# Design review: a nanobody against archaeal ribosomal protein uL18

The starting design was a 125-residue nanobody modelled against uL18, a protein of the archaeal large ribosomal subunit. All structures and outcomes here were computed, with a prediction rather than an experiment deciding each verdict.

Target sequence: MARAKGPKYESAFRRRRENKTNFAKRLALVKSGLPRMVIRRGSTSLVVQFVKYSEKGDKVIAGANSAALKKFKWAPRANVPTAYLTGLYAGRLAKKNGVKEFVLDMGLYAPVKNSVAFAAQKGALDSGLSASHGEGLTDEGRISGTHIEAYAKSLDESEYKKRFSSYLRDGFKPRDFVSHFKASKEAILKEA

Starting design: EVQLVESGGGLVEAGGSLRLSCVASGLTFSVYEMAWFRQVPGQEREFVSHIEVSGDSTYYADSVKGRFTISRDNAKNAMYLQMNELKPDDTAVYYCAAAPPLNWDLPKASQYDFWGQGTQVTVSS

Folding the sequences together gives this model.
């Protein structure tokens, strides 16, 4: 029986998931003095914030809820393309508030779990900010929605309407996903 | 009808290697993300590895990182798991799973639409 794999793994992983922030990791990030980019995920929405430590708690320098992307004709979901666009928009707002460099704060998220965090970081980098610790792994086709579009095109009409009913009610056509992504991205860069 | 068929399981001594295969039919394989899960009786299915549609983006559970390698061949509608340095703790039924490339965020079993019937891997000491 491999005792080191079983209870130890489950206990350590569970404690990390149940805590809001690993205290030692957070302390190291705060000591950097850079704004921290934090991503919070809901069932259908994402929030990206740039925060700075203060003695009374974290101060939000800039941020965006993915719902704000609707004004750029985007249909926000808790997915990778939305994380990128939210990070792009939040990064532009942060730049206006004097942010130049940031550090990604993944908090309690495991690396495999954090694909939306890396996409948001990529969006912030493309907004004109710099990351102090390099980029996380991202897939361009996952970010732009190429993979979602190919999947949507592979379905017959009945399955397409069933699988994407929520998108279609919003007036968003998953079979044109990449075109819509590019238009929303350009709109964000022009406005913010 | 979508079918995922695993093969390549069996009995192997600790320290040995096995290569699992999963062949898919009834779906457009190249647009699906693929994964391996494993299950010991009485426990929930455990994430092992995930590969995105491109094949260049892969993810591993900490317990198998460095020992297992996932790959795919879209021309053959197949996904593979090369398992090296096998340990008795790797003994389980291994399942192939497929998910559309939608709201992928967590390697949770509930995110996968299609599952194979599984192949037994038994690692003896």
């Amino acid at each position: 029986m491999a005792r080191a794999k079983g209870p130890k793994y489950e206990s350590a992983f569970r404690r990390r998931r149940e805590n809001k922030t690993n205290f030692a990791k957070r302390l190291a990030l705060v000591k950097s003095g850079l704004p921290r980019m934090v991503i919070r995920r809901g069932s259908t929405s994402l929030v990206v914030q740039f925060v700075k430590y203060s003695e009374k708690g974290d101060k939000v320098i800039a941020g965006a809820n993915s719902a704000a992307l609707k004004k750029f004709k985007w249909a926000p979901r808790a997915n990778v393309p939305t994380a990128y666009l939210t990070g792009l928009y939040a990064g532009r707002l942060a730049k206006k508030n004097g942010v130049k460099e940031f550090v990604l704060d993944m908090g309690l998220y495991a690396p495999v779990k954090n694909s939306v965090a890396f996409a948001a970081q990529k969006g912030a980098l493309d907004s004109g900010l710099s990351a102090s610790h390099g980029e996380g792994l991202t897939d361009e086709g996952r970010i732009s929605g190429t993979h979602i579009e190919a999947y949507a095109k592979s379905l017959d009409e009945s399955e397409y309407k069933k699988r994407f009913s929520s998108y279609l009610r919003d007036g968003f056509k998953p079979r044109d996903f990449v075109s819509h992504f590019k238009a929303s991205k350009e709109a964000i860069l022009k406005e913010a | 009808e979508v079918q995922l068929v695993e093969s390549g399981g069996g009995l192997v001594e600790a320290g040995g290697s096995l290569r699992l295969s999963c062949v898919a039919s009834g779906l457009t394989f190249s647009v699906y993300e693929m994964a391996w899960f494993r299950q010991v009786p009485g426990q929930e299915r455990e994430f092992v590895s995930h590969i995105e549609v491109s094949g260049d983006s892969t993810y591993y559970a900490d317990s198998v990182k460095g020992r297992f390698t996932i790959s795919r061949d879209n021309a053959k509608n197949a996904m593979y798991l090369q398992m090296n340095e096998l340990k008795p703790d790797d003994t389980a039924v291994y399942y192939c799973a497929a998910a559309p490339p939608l709201n992928w965020d967590l390697p949770k079993a509930s995110q996968y639409d299609f599952w194979g019937q599984g192949t037994q891997v038994t690692v003896s000491s």

Residues are numbered sequentially along each chain, not by an antibody scheme.

The binder's CDR1 and CDR3 met at a helical patch, where Val31, Tyr32, Pro100, Pro101 and Leu102 gathered around target Tyr151. Binder Glu33 and Glu52 formed salt bridges with target Arg142, against which binder Trp104 also rested. Binder Asp105 and Asp113 paired with target Arg41 and Arg163, respectively. CDR2 reached the target loops bearing Val112 and Asp139.

## 1. Tyr59Asp/Asn103Tyr/Leu106Tyr

Relative to the start, Tyr59Asp/Asn103Tyr/Leu106Tyr was predicted to be detrimental to binding. In CDR2, position 59 exchanged an aromatic contact with target Val112 for contact with target Lys113. In CDR3, Tyr103 gained a backbone hydrogen bond to target Arg142, while position 106 went from grazing target Lys113 to grazing Arg142. These contacts did not clearly explain the loss, and the starting design was kept.

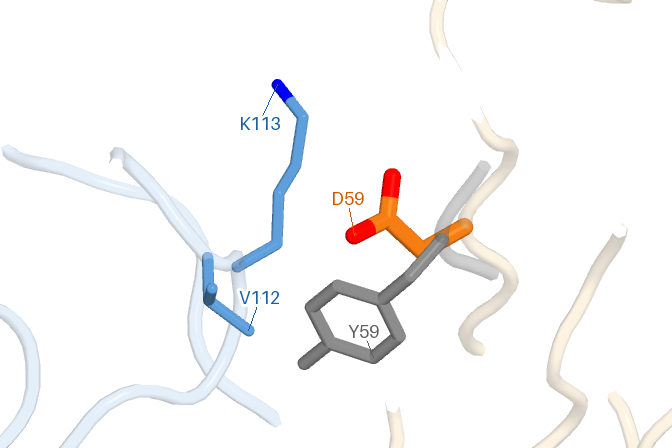
Tyr59Asp, with the old side chain in gray, the new one in orange, and target Val112 and Lys113 in blue. In every panel, a dashed line is a polar contact in that particular model; some don't hold up in repeat predictions, and the text doesn't count them.

## 2. Ser54Asn

Variant Ser54Asn showed essentially no change in predicted affinity. Both small polar side chains hydrogen-bonded from CDR2 to target Asp139, which may explain the tie, although the pose shifted and binder Glu52 gained a hydrogen bond to target Asn114. The starting design stayed in place.

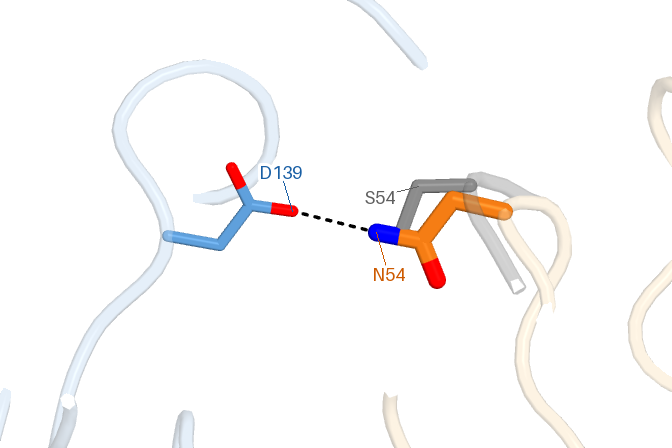
Ser54Asn beside target Asp139.

## 3. Val53Glu/Pro100Thr

The computed verdict on Val53Glu/Pro100Thr was strongly detrimental. Binder Val53 had rested on target His147 and binder Pro100 on target Tyr151, but the variant could not be placed reliably. Adding charge at a nonpolar contact or losing proline's rigidity in CDR3 could have been responsible.

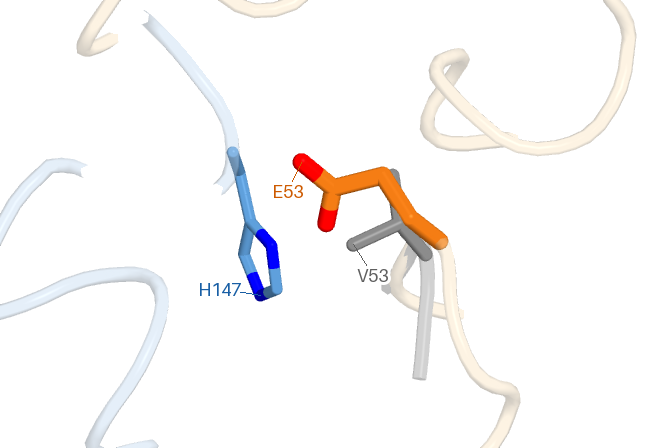
Val53Glu near target His147, with the variant laid onto the earlier design's pose.

## 4. Asp56Phe/Tyr59Asp/Asn103Tyr

Asp56Phe/Tyr59Asp/Asn103Tyr was predicted to benefit binding relative to the start. In CDR2, Asp56 had lacked a steady partner, whereas Phe56 lay across target Leu137, Thr138 and Asp139, plausibly giving that loop a broad surface to rest against. In a shifted pose, binder Asp59 left target Val112 for Lys113 and Asn114, hydrogen-bonding to the latter. Binder Tyr103 gained a backbone hydrogen bond to target Lys113. All three substitutions were carried forward, though this comparison could not divide the credit.

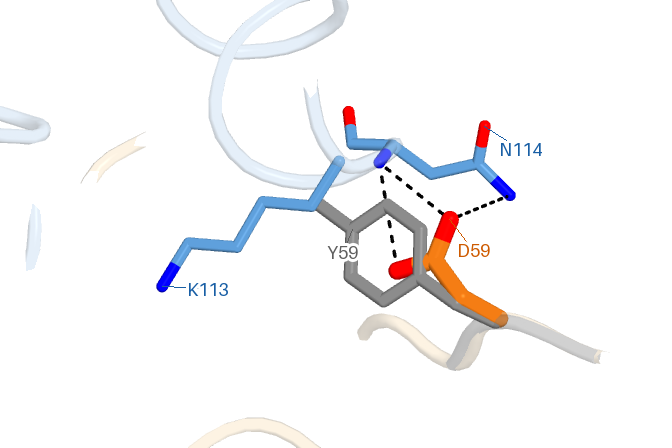
Tyr59Asp beside target Lys113 and Asn114, with the old binder laid onto the new pose.

## 5. Leu106Tyr

Variant Leu106Tyr gave a gain in predicted affinity and became the best design so far. Leucine had pressed against target Lys113, while tyrosine only brushed target Arg142, so the benefit may have been indirect. Binder Glu33 and Glu52 lost salt bridges to target Lys113, Glu52 settled against target Arg142, and binder Val31 regained target Ala150.

This design differed from variant 1 only by Asp56Phe. That substitution therefore turned a combination ranked below the start into one ranked above it.

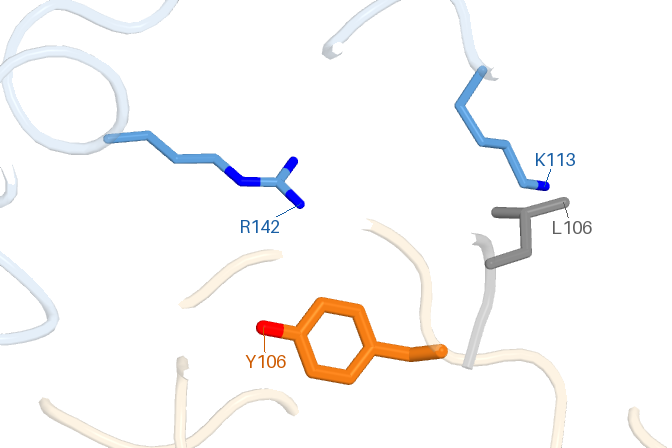
Leu106Tyr with target Lys113 and Arg142.

## 6. Pro100Leu/Trp104Leu/Tyr106Trp

For Pro100Leu/Trp104Leu/Tyr106Trp, the modelled verdict was severely detrimental, and no dependable pose emerged. Binder Trp104 had occupied a site lined by target Arg41, Leu46, Ala78, Asn79 and Val116, which leucine would probably underfill. Replacing the proline on target Tyr151 or enlarging binder residue 106 could also have contributed.

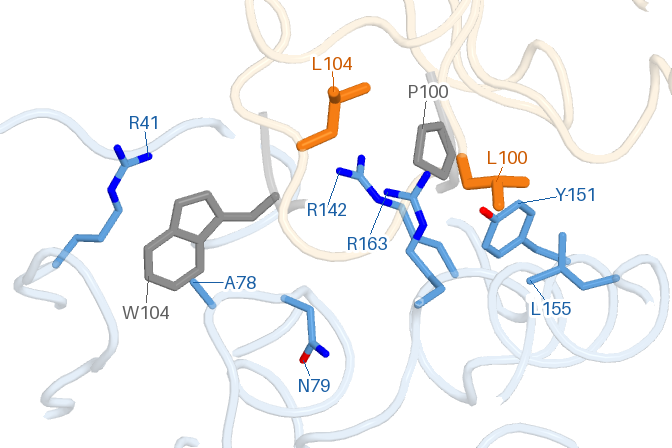
Trp104Leu and Pro100Leu laid onto the earlier design's pose, with target Arg41, Ala78, Asn79, Arg142, Tyr151, Leu155 and Arg163.

## 7. Tyr32Phe/Asp59Tyr/Asp113Leu

Relative to the best design so far, Tyr32Phe/Asp59Tyr/Asp113Leu was expected to be highly detrimental to binding. In CDR1, Phe32 kept the contact with target Tyr151. However, the salt bridges from binder Asp59 to target Lys113 and from binder Asp113 to target Arg163 disappeared, leaving glancing contacts in a shifted pose. Lost charge pairing was a plausible cause, although neither bridge was tested alone here.

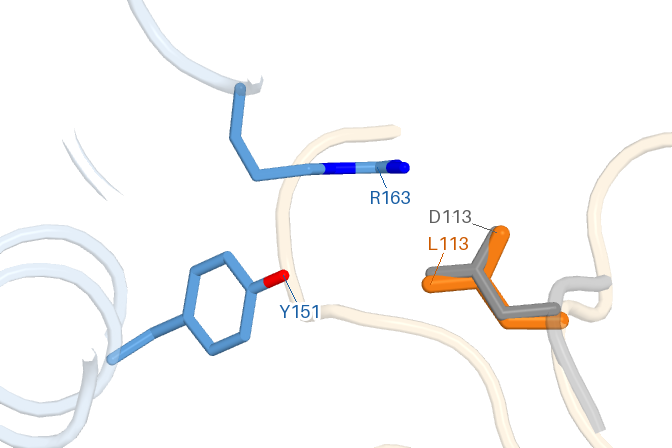
Asp113Leu with target Tyr151 and Arg163.

## 8. Val31Ile/Ser54Gly

Variant Val31Ile/Ser54Gly left predicted affinity about the same and was not adopted. The larger Ile31 retained target Ala150 and Tyr151 and also reached His147. Binder Gly54 used its backbone to preserve a hydrogen bond to target Asp139. Both positions seemed tolerant, unless opposing effects cancelled.

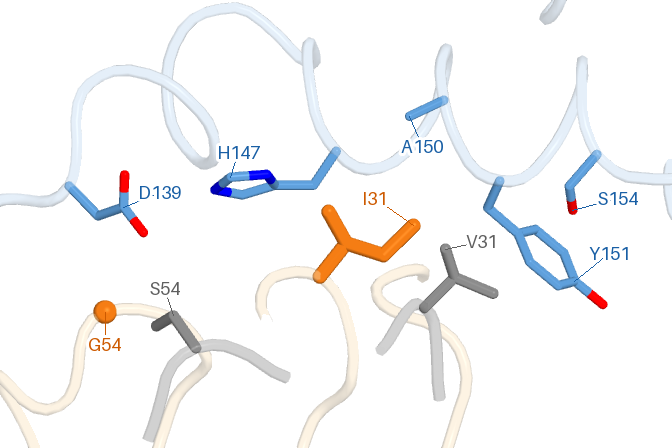
Val31Ile and Ser54Gly with target Asp139, His147, Ala150, Tyr151 and Ser154.

## 9. Thr28Arg/Leu102Val/Tyr103Gly

The computed verdict on Thr28Arg/Leu102Val/Tyr103Gly was a large loss. Binder Leu102 had touched target Ile148, Tyr151, Arg163 and Phe164, but the shorter valine reached only the aromatic residues. Binder Gly103 lost the backbone hydrogen bond to target Arg142, perhaps because glycine loosened CDR3. In CDR1, Arg28 remained marginal, skimming target Ala150 and Ser154. Any of the three could have contributed.

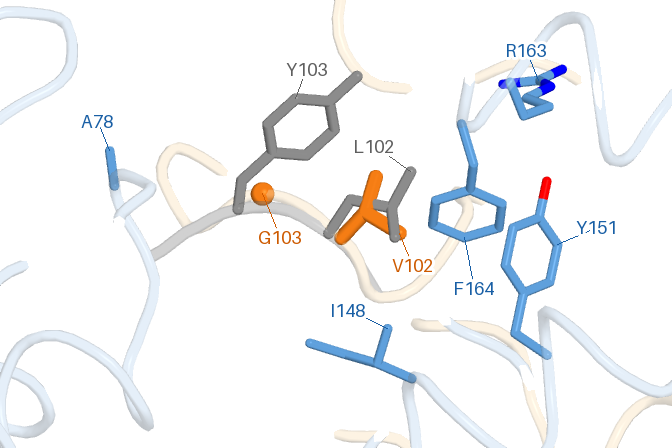
Leu102Val and Tyr103Gly with target Ala78, Ile148, Tyr151, Arg163 and Phe164.

## 10. Phe56Val

Phe56Val was predicted to weaken binding relative to the best design so far. Valine still met target Leu137 and Asp139 but no longer touched Thr138. Hydrophobic character alone was apparently insufficient, as the small branched side chain covered less of the loop than the ring had.

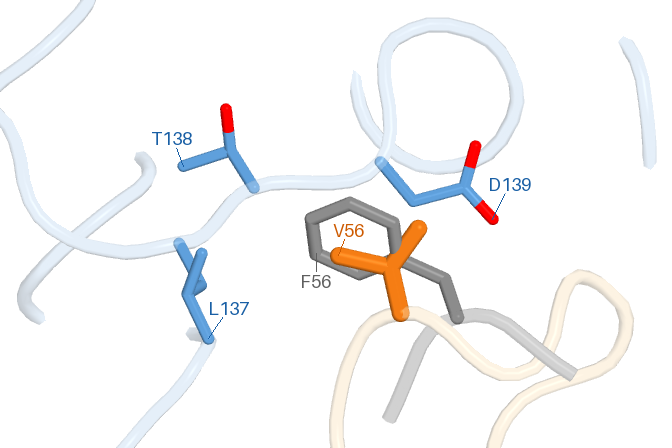
Phe56Val against target Leu137, Thr138 and Asp139.

## 11. Ser54Asn/Lys108Arg

Variant Ser54Asn/Lys108Arg brought a gain in predicted affinity, and both substitutions were carried forward. Asn54 hydrogen-bonded to target Asp139 as serine had, and neither lysine nor arginine at CDR3 position 108 made a lasting target contact. The contacts did not explain the gain. Ser54Asn had been neutral alone, but in a different background, so Lys108Arg could not safely be credited.

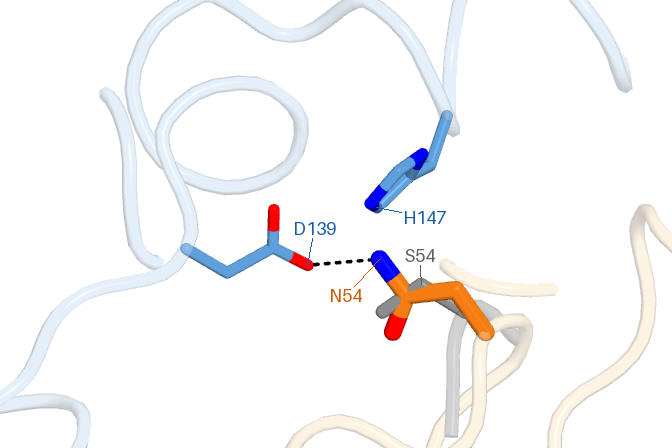
Ser54Asn with target Asp139 and His147.

## 12. Pro101Glu/Trp104Asp/Tyr106Glu

For Pro101Glu/Trp104Asp/Tyr106Glu, the modelled verdict was strongly detrimental, with no trustworthy placement on the target. The substitutions removed the proline lying on target His147 and Tyr151, the tryptophan seated by target Leu46 and Val116, and a peripheral tyrosine. Despite nearby target arginines, carboxylates probably could not replace that packing, and they may have repelled one another around binder Asp105.

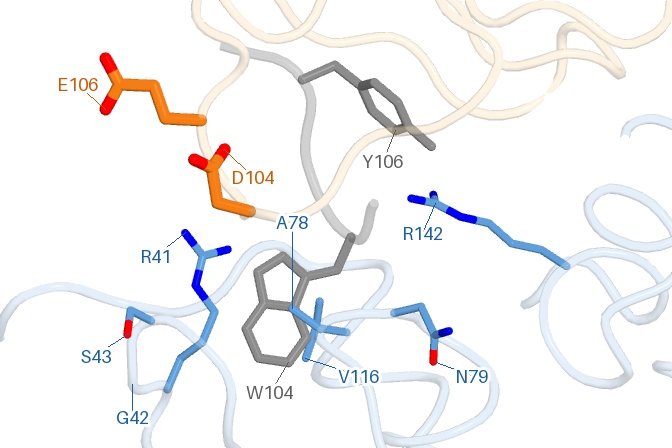
Trp104Asp and Tyr106Glu laid onto the earlier design's pose, with target Arg41, Gly42, Ser43, Ala78, Asn79, Val116 and Arg142.

## 13. Leu102Phe

Compared with the best design so far, Leu102Phe was expected to be detrimental to binding. The ring kept target Ile148, Tyr151 and Phe164 but lost Arg163. Elsewhere, target Lys113 lost its salt bridge with binder Asp59 and its contact with binder Asp105. The bulkier, flatter side chain may have fitted the helical patch less well and disturbed the wider interface.

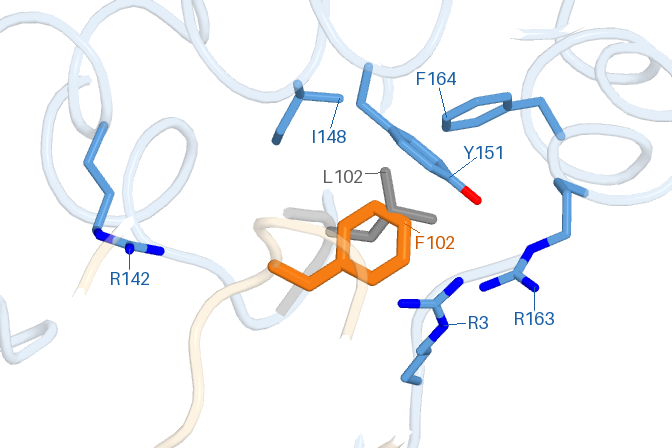
Leu102Phe with target Arg3, Arg142, Ile148, Tyr151, Arg163 and Phe164.

## 14. Thr28Phe

Variant Thr28Phe showed a large loss in predicted affinity. Phenylalanine made fuller contact with target Ser154, which threonine had only grazed. However, binder Asp59 and Asp105 lost their salt bridges to target Lys113 and Arg41, and binder Trp104 lost its backbone hydrogen bond to target Arg142. Bulk at the CDR1 edge seemed to add local packing at the expense of more valuable interactions elsewhere.

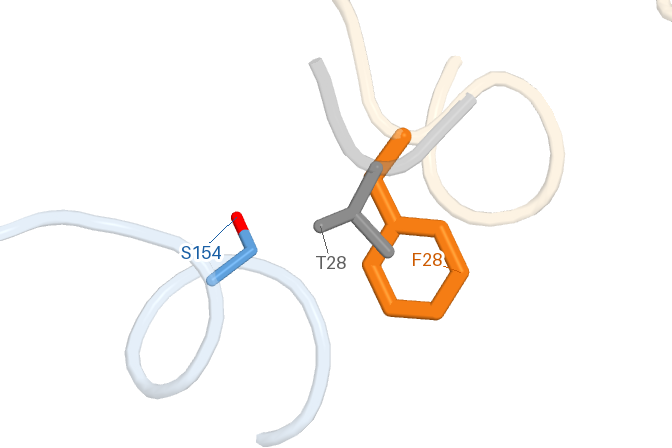
Thr28Phe beside target Ser154.

## 15. Phe56Gly

The computed verdict on Phe56Gly was severely detrimental. Glycine had no stable hold on target Leu137, Thr138 or Asp139. Binder Asn54 also lost its hydrogen bond to target Asp139, and binder Asp59 its salt bridge to target Lys113. New contacts through binder Glu33 and Tyr106 did not compensate. Together with the milder loss for valine, this suggested that the ring helped seat CDR2 as a whole.

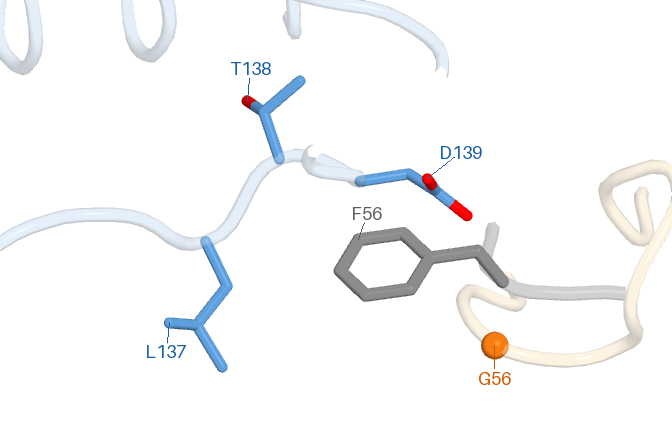
Phe56Gly with target Leu137, Thr138 and Asp139.

## 16. Asp59Ser

Asp59Ser was predicted to be detrimental relative to the best design so far. Serine touched target Val112 but could not keep the salt bridge to target Lys113, which also lost contact with binder Asp105. This single substitution suggested that, in this pose, position 59 benefited from negative charge beyond mere polarity.

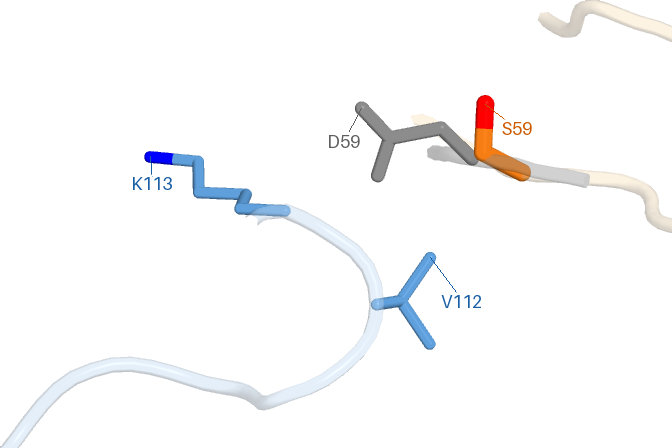
Asp59Ser with target Val112 and Lys113.

## The final design

The best design overall was variant 11, which carried Ser54Asn/Asp56Phe/Tyr59Asp/Asn103Tyr/Leu106Tyr/Lys108Arg. It ranked far above the start, and its interface was predicted with confidence.

Final design: EVQLVESGGGLVEAGGSLRLSCVASGLTFSVYEMAWFRQVPGQEREFVSHIEVNGFSTDYADSVKGRFTISRDNAKNAMYLQMNELKPDDTAVYYCAAAPPLYWDYPRASQYDFWGQGTQVTVSS

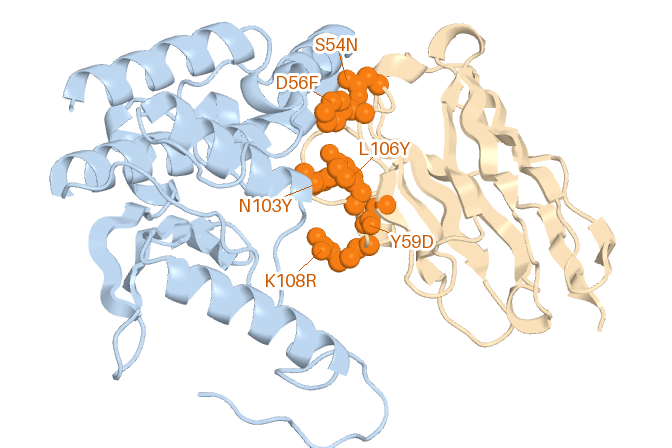
The final complex, with the target in pale blue, the binder in pale orange, and side chains that differ from the start as orange spheres.

## What this target wants from a binder

The predictions most clearly favored three binder residues, each tested by single substitution. Phe56 covered the target loop from Leu137 to Asp139 and outperformed valine, glycine and aspartate. Asp59 supplied a negative charge opposite target Lys113. Leu102 suited the patch of target Ile148, Tyr151 and Phe164 better than phenylalanine did, while valine appeared only in a losing combination.

Less directly, the predictions favored a large aromatic Trp104 near target Leu46 and Val116, and compact nonpolar Val53, Pro100 and Pro101 along the helix bearing target His147 and Tyr151. The best model also paired binder Glu52, Asp105 and Asp113 with target Arg142, Arg41 and Arg163, respectively. Binder position 54 appeared to accept several small residues, all of which hydrogen-bonded to target Asp139.

The predictions disfavored bulk at binder position 28, a smaller side chain at 56, the removal of paired acids, and combinations that put new acids in place of packing residues.